# Shaping a nanobody against an RNase III domain

Our target is the RNase III domain of ribonuclease 3 from Gloeobacter violaceus, a member of the enzyme family that cuts double-stranded RNA. The site is mostly helical, with a nonpolar middle and acidic side chains on either flank.

Here is the target: LRRFAARFALSEPEALSWELLHRALIHPSWSAQEGGEDNDRLEFLGDEILRLLAAEFLYRADPELTVGEMTAVRSVLVSDVALAELAEGYDLGEFLVVGRSASGDERGRITRLADGFEAVIGALYLSTG

And here is the starting nanobody: QVQLQESGGGLVQPGGSLRLSCAASGFTMNKNLLSWVRQAPGEGREWVSSIIWSRGYTYYADSVKGRFTIARDNVKNTLYLLMDSLKSDDTAVYYCARIDLLELSLLSWGQGTQVTVSS

Predicted complex (target, then binder):
């Protein structure tokens, strides 16, 4: 867990909630079998944060971008495929806790990675703001 | 130094076809979102199409879906836009752009290539 957190190059690592970060890594397929908490609510929060960050990026990237351009590109930037690419850049797949029934096809893996990444963002947001 | 250079524009009749190219240099392609954007005379820019380079997933604006195809060539580091069934409304300067997915702070633009569809 500590090794995973280091990949985000955090400026204030002591502010991290290790409980939240651990929860972000627990896919609902695991909690469905074993009980306990999972990353579902953190994913919900993280989705909104990623949409905000993408919008802020586009707003700052080029003042001549139209709202139409920003809307279209934001939807691609926060797509499951794009988020899975980000998640693989941080080796998130090594740290996700999934149930045995979730180890299926590549599309399912993309979705799990994207959901996990969103949940990690949610956990980081709650920890640091 | 990141560079994007478009080519392949020109004058074409309605119903015709063109292939635009965007040659890329100065960055590793596989963690990038590549896009085509166009700007018609006197109008704001309009997003046309995007591709997530590493996996080849493609996205299109409704106005071009079924007529345009975005494609990539990993060997040549070149992005393409295959335009079929061209209409006068497609007349515009076409730009390629890239966003580094890992940093989300790197937006680079090409210089543009003119496409003119005249009846």
């Amino acid at each position: 867990l500590r090794r995973f957190a280091a990949r985000f190059a955090l400026s204030e690592p002591e502010a991290l909630s290790w409980e939240l970060l651990h929860r972000a890594l627990i896919h609902p397929s695991w909690s469905a079998q074993e009980g306990g908490e999972d990353n579902d609510r953190l994913e919900f929060l993280g989705d909104e944060i990623l949409r905000l960050l993408a919008a802020e990026f586009l707003y700052r990237a080029d003042p001549e971008l139209t709202v139409g351009e920003m809307t279209a590109v934001r939807s691609v930037l926060v797509s499951d495929v794009a988020l899975a690419e980000l998640a693989e850049g941080y080796d998130l797949g090594e740290f996700l806790v999934v149930g045995r029934s979730a180890s299926g096809d590549e599309r399912g893996r993309i979705t799990r990675l994207a959901d996990g990444f969103e949940a990690v963002i949610g956990a980081l947001y709650l920890s640091t703001g | 130094q990141v560079q994007l250079q478009e080519s392949g524009g020109g004058l074409v009749q309605p119903g015709g076809s063109l292939r635009l190219s965007c040659a890329a240099s100065g960055f590793t392609m596989n963690k990038n979102l590549l896009s085509w954007v166009r700007q018609a005379p006197g109008e704001g820019r309009e997003w046309v199409s995007s591709i997530i380079w590493s996996r080849g997933y493609t996205y299109y604006a409704d106005s071009v879906k079924g007529r345009f195809t975005i494609a990539r060539d990993n060997v040549k580091n070149t992005l393409y836009l295959l335009m079929d069934s061209l209409k006068s409304d497609d007349t515009a300067v076409y730009y390629c752009a890239r966003i580094d997915l890992l940093e989300l702070s790197l937006l680079s633009w090409g210089q543009g290539t003119q496409v003119t569809v005249s009846s």

Residues are numbered sequentially along each chain, without an antibody numbering scheme. All the structures are models, and every effect on binding is predicted from them rather than measured.

At the start, the nanobody's L33, I52 and I99 cover a patch formed by target F57, V76, L77, V81 and A82. Its framework R45 pairs with target D62 and E69, while CDR2 reaches the glutamates on the other flank. We compare each variant with the parent, meaning the best design so far.

## CDR2 and the nonpolar middle

We begin with R55N. This CDR2 arginine forms salt bridges with target E85, E88 and E106, though it also sits near the positive charge of target R109. The variant ranks slightly lower, so the parent stays. The asparagine cannot be placed reliably, but it is plausibly too short to replace the arginine's contacts.

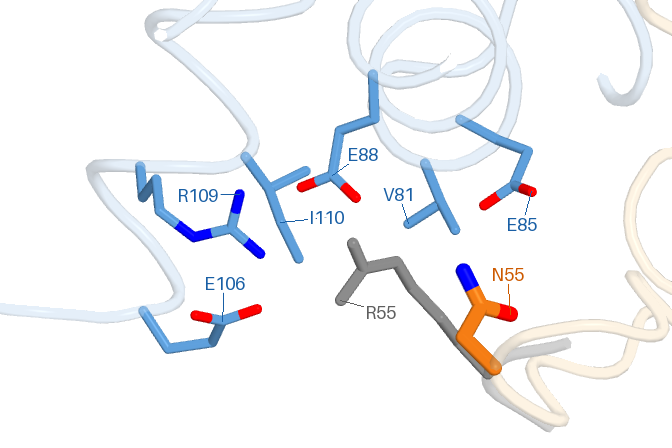
R55N, with the old side chain in gray, the new one in orange, and target residues including E85, E88, E106 and R109 in blue. Throughout, dashed lines are the polar contacts of just the one model drawn; the text goes by what most predictions agree on, which may be fewer bonds.

Next comes L33V+L102H+S105N. In CDR1, L33 rests on target V76 and L77; in CDR3, L102 grazes target L86 and S105 grazes target F57. This combination ranks slightly higher and becomes the parent. V33 keeps only V76, H102 settles against L86, and N105 stays peripheral. Nearby, binder S50 gains target V76 and binder L101 gains target A82. The surfaces may fit together a little more closely, but we cannot credit any single mutation.

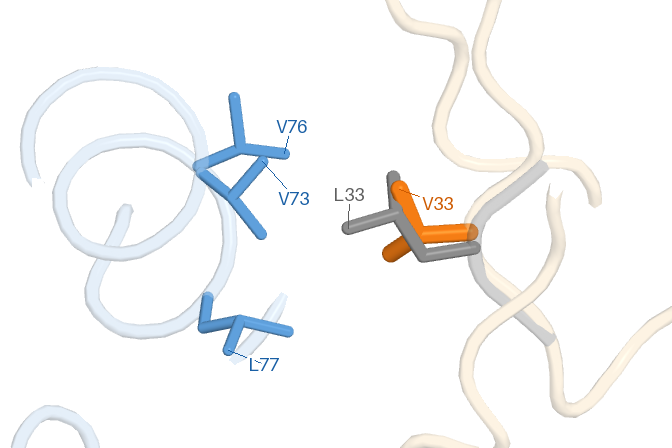
L33V beside target V73, V76 and L77.

Now take I52L+Y59H+H102R. In CDR2, I52 lies across target V76, V81 and A82, and Y59 also meets V76; H102 contacts target L86. The result ranks far lower and is dropped. None of the new side chains has a dependable modelled position. Disturbing the cover over V76 is a reasonable suspect, although the new arginine could also contribute.

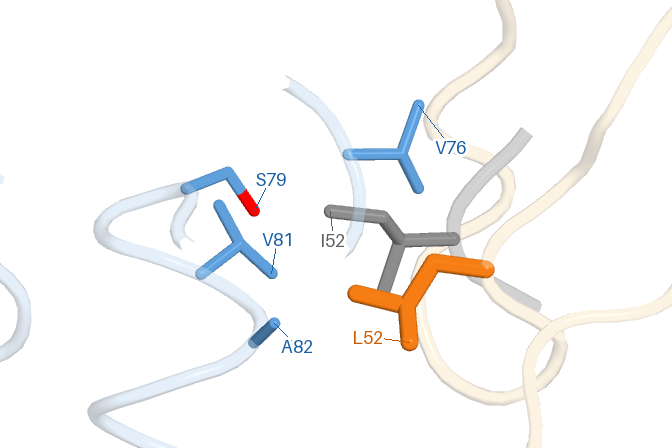
I52L with target V76, S79, V81 and A82.

## The acidic flanks

L107F enlarges a CDR3 leucine that leans on target A61. It ranks about level with the parent, and we keep leucine. The ring lies against target D62 and L65 instead. Elsewhere, binder Y59 gains a hydrogen bond to target S79, while binder R45 loses its backbone hydrogen bond to target T66. Such gains and losses may cancel.

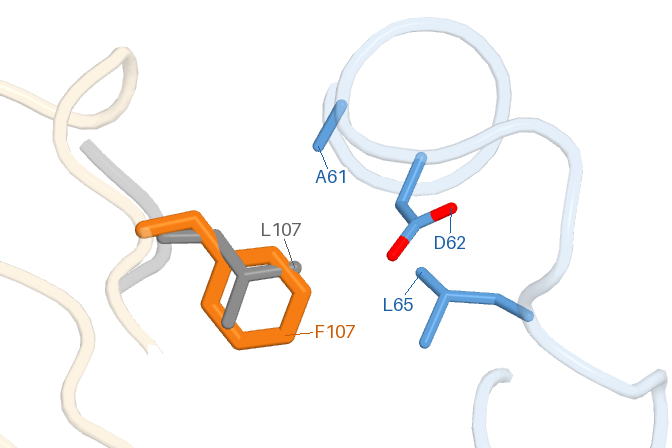
L107F near target A61, D62 and L65.

On the opposite flank we have R55L. In this parent, the arginine touches target V81 and I110 as well as making its salt bridges. The ranking hardly moves, so arginine stays. Leucine holds on to V81, shedding both the salt bridges and the like-charge encounter with target R109. This suggests that the positive charge brings little net benefit over a nonpolar contact.

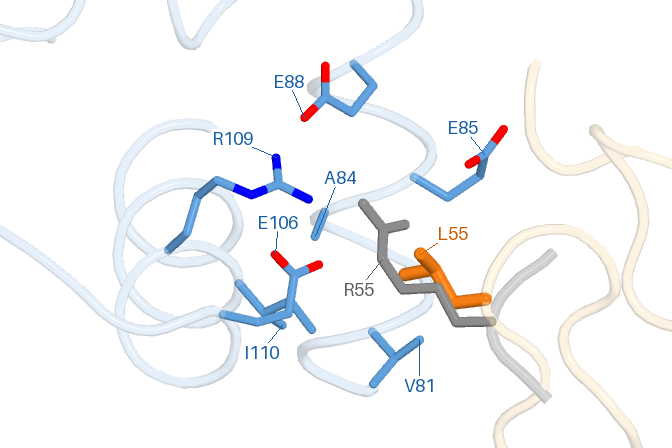
R55L among target V81, E85, E88, E106, R109 and I110.

R55N then returns, this time on the current parent, removing the same arginine from target V81, I110 and the glutamates. It ranks lower and is set aside. Again, the asparagine's position is uncertain. Since leucine is also uncharged and similar in size, the likelier trouble is that asparagine offers too little nonpolar surface.

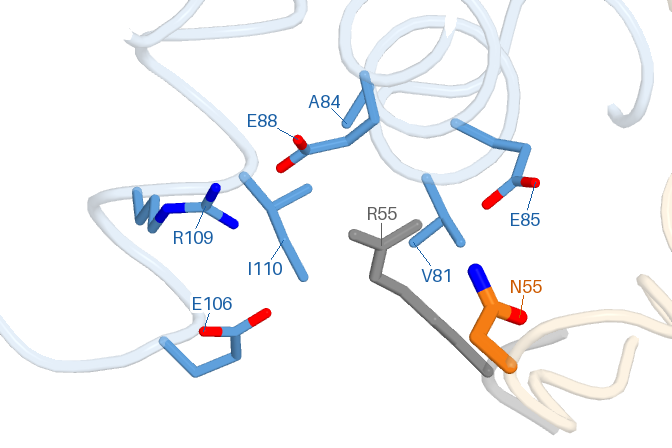
R55N with target V81, A84, E85, E88 and I110.

## Along CDR3

H102L restores the original leucine where histidine rests on target L86. We see essentially no change in rank, and histidine remains. Leucine contacts L86 too, while binder K31 gains a salt bridge to target E85 and binder R45 loses one to target D62. Histidine alone therefore seems unlikely to explain the earlier slight gain.

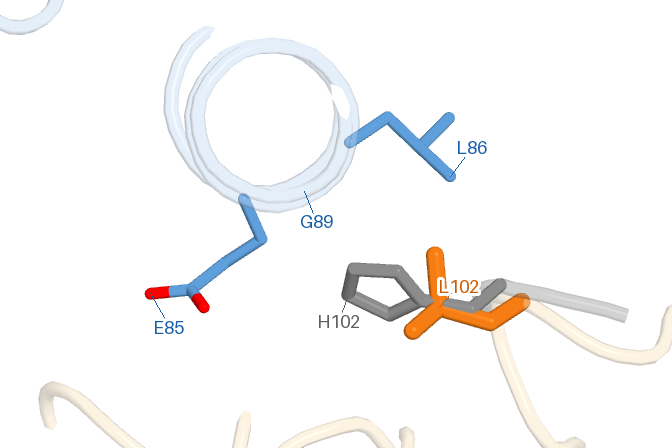
H102L facing target E85, L86 and G89.

What about H102S, which puts a much smaller side chain opposite target L86? This also ties with the parent and is not kept. Serine only brushes L86, and binder K31 engages target E85. Either the L86 contact matters little or neighbouring contacts compensate.

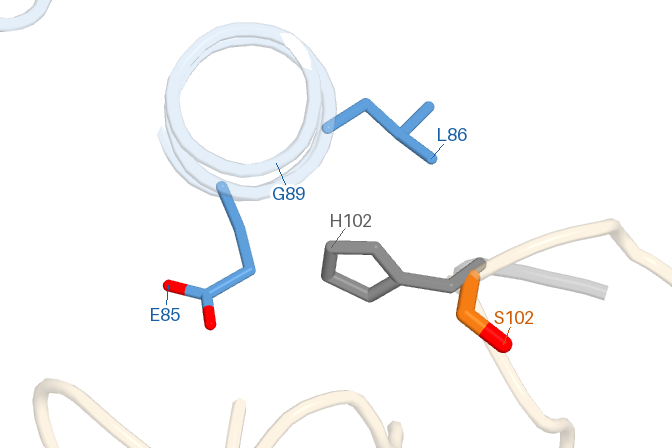
H102S facing target E85, L86 and G89.

With L104M, a flexible methionine replaces a leucine lying against target F57. The variant ranks about the same, leaving the parent in place. Methionine contacts target A54 instead, and binder H102 shifts from target L86 to G89. It looks like an even trade.

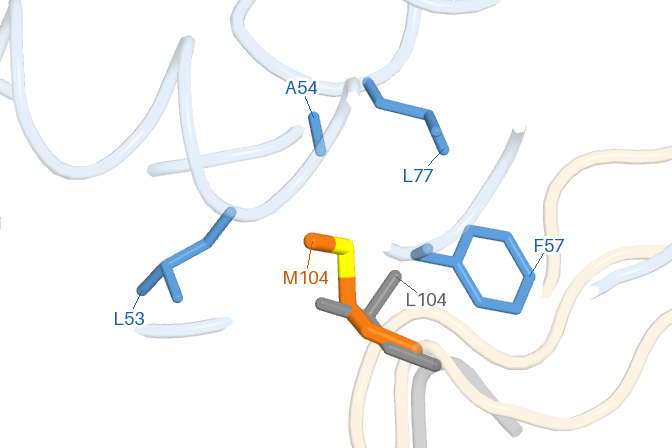
L104M amid target L53, A54, F57 and L77.

L106E puts a negative charge where the binder's leucine only skims target F57. It ranks higher, giving us a new parent. The glutamate also just skims F57, so the contacts do not explain the gain. A charged group may simply suit a position with so little target to cover, but that is conjecture.

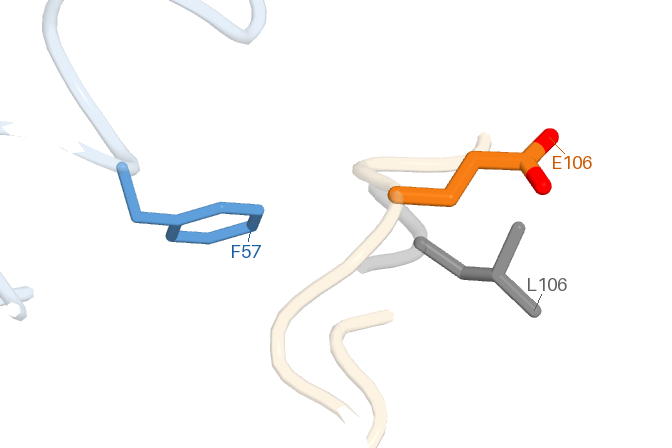
L106E near target F57.

Next door, N105A trims an asparagine that makes only glancing contact with target F57. The rank holds steady, and asparagine is retained. Alanine is just as peripheral, and binder L107 loses contact with target L65 while binder R55 loses its bridge to target E88. The amide at position 105 appears dispensable.

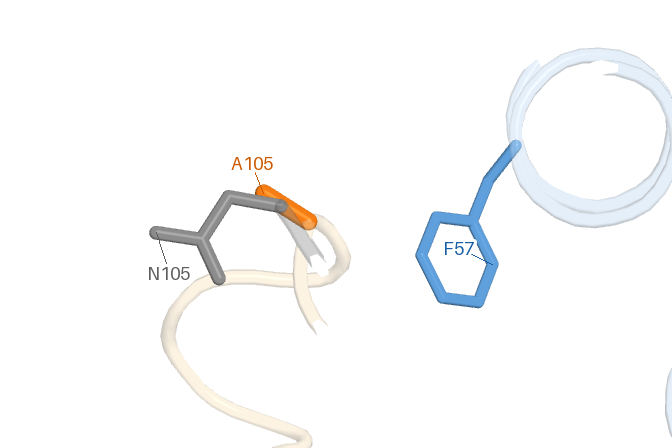
N105A near target F57.

## CDR2 around target V81

Y57F removes the hydroxyl from a CDR2 tyrosine resting on target V81. Variant and parent rank about equally, so tyrosine carries on. Phenylalanine preserves the contact, which suggests that the ring does the work here.

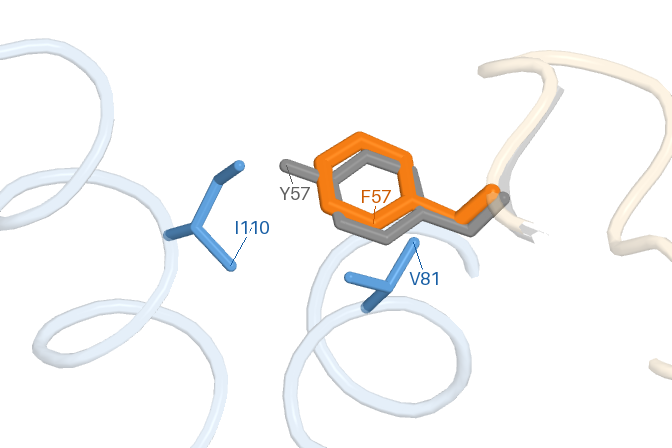
Y57F beside target V81 and I110.

Now consider R55Y. At this stage the arginine touches target V81, pairs with target E88 and E106, and remains close to target R109. This variant ranks higher and takes over as parent. Tyrosine spreads across target V81, A84, E85 and I110 and hydrogen-bonds to E88. Binder Y57 also gains target I110, and binder H102 gains packing and a hydrogen bond with target E85.

We can now infer a pattern for position 55. Asparagine offers little packing, leucine offers enough to match arginine, and tyrosine combines broad packing with a polar tip, without placing a positive charge beside target R109.

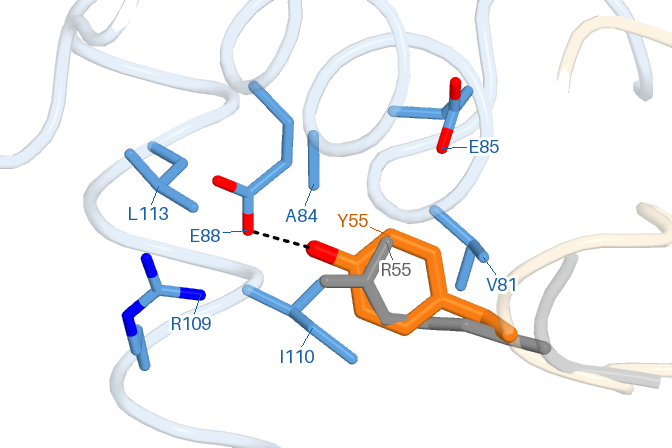
R55Y among target V81, A84, E85, E88, R109 and I110.

## The patch at target F57 and L77

L104F introduces a ring where the CDR3 leucine now contacts both target F57 and L77. It ranks neither appreciably higher nor lower, and leucine stays. Phenylalanine merely grazes target F57 and L86, and binder L101 loses target L77. The extra bulk apparently finds no snug fit, though at little cost.

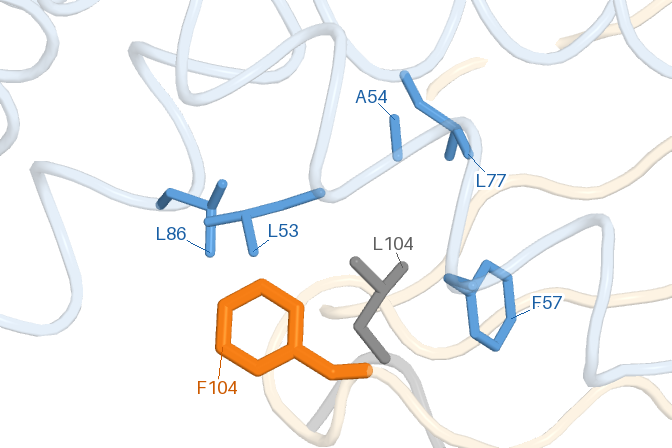
L104F with target L53, A54, F57, L77 and L86.

N30S+V33A+L104M changes CDR1 and CDR3 together. N30 lightly touches target E85, V33 sits on target V76, and L104 meets target F57 and L77. The ranking is about unchanged, and the parent stands. S30 remains marginal, A33 has no consistent contact, and M104 lies against target A54 and L77. Binder I52 also loses V76. These losses seem tolerable, although opposing effects could be hidden in the combination.

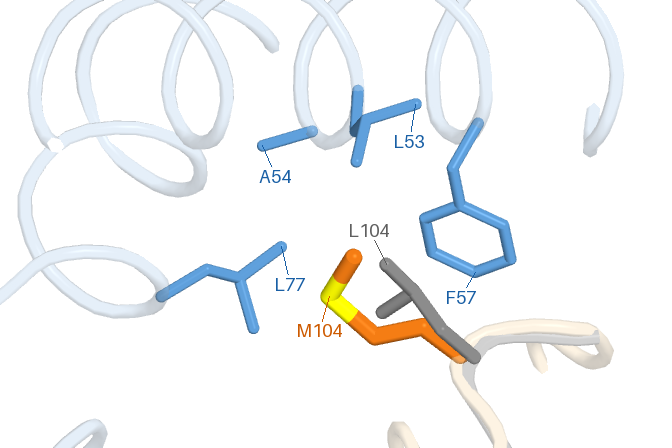
L104M beside target L53, A54, F57 and L77.

## The interface as a whole

The best design carries L33V+R55Y+L102H+S105N+L106E. It ranks far higher than the start, and its interface is predicted with moderate confidence.

Here is its sequence: QVQLQESGGGLVQPGGSLRLSCAASGFTMNKNVLSWVRQAPGEGREWVSSIIWSYGYTYYADSVKGRFTIARDNVKNTLYLLMDSLKSDDTAVYYCARIDLHELNELSWGQGTQVTVSS

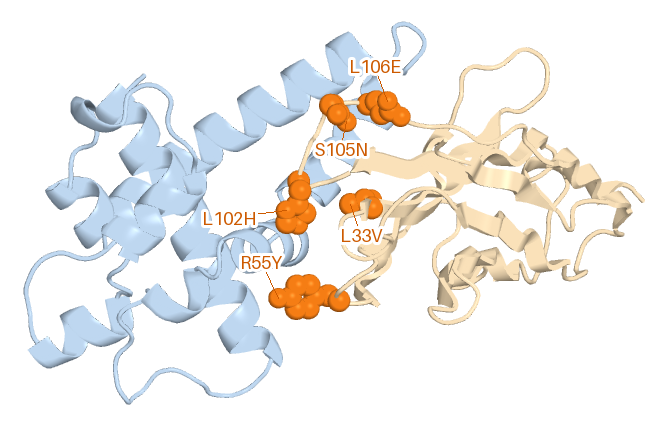
The final complex, with the target in pale blue, the binder in pale orange, and side chains that differ from the start as orange spheres.

So what does this target want? The predictions favor nonpolar cover over target F57, V76, L77, V81 and A82, supplied here by binder V33, I52, Y57, Y59, I99, L101 and L104. Polar partners line the flanks: binder R45 and W109 engage target D62, and binder S54 and H102 hydrogen-bond to target E85. Several of these positions are never mutated, so their importance rests on modelled contacts alone.

The clearest predicted preferences are at binder position 55, for a tyrosine that both packs and hydrogen-bonds, and at binder position 106, for glutamate over leucine. Position 57 accepts either ring tested, while 102, 104, 105 and 107 tolerate the single mutations tried. Extra bulk at 104 or 107 brings no gain. The predictions argue against asparagine at 55, and most strongly against I52L+Y59H+H102R together. Even beside a cluster of target glutamates, they favor a well-fitting neutral side chain over an arginine whose salt bridges come with a like charge nearby.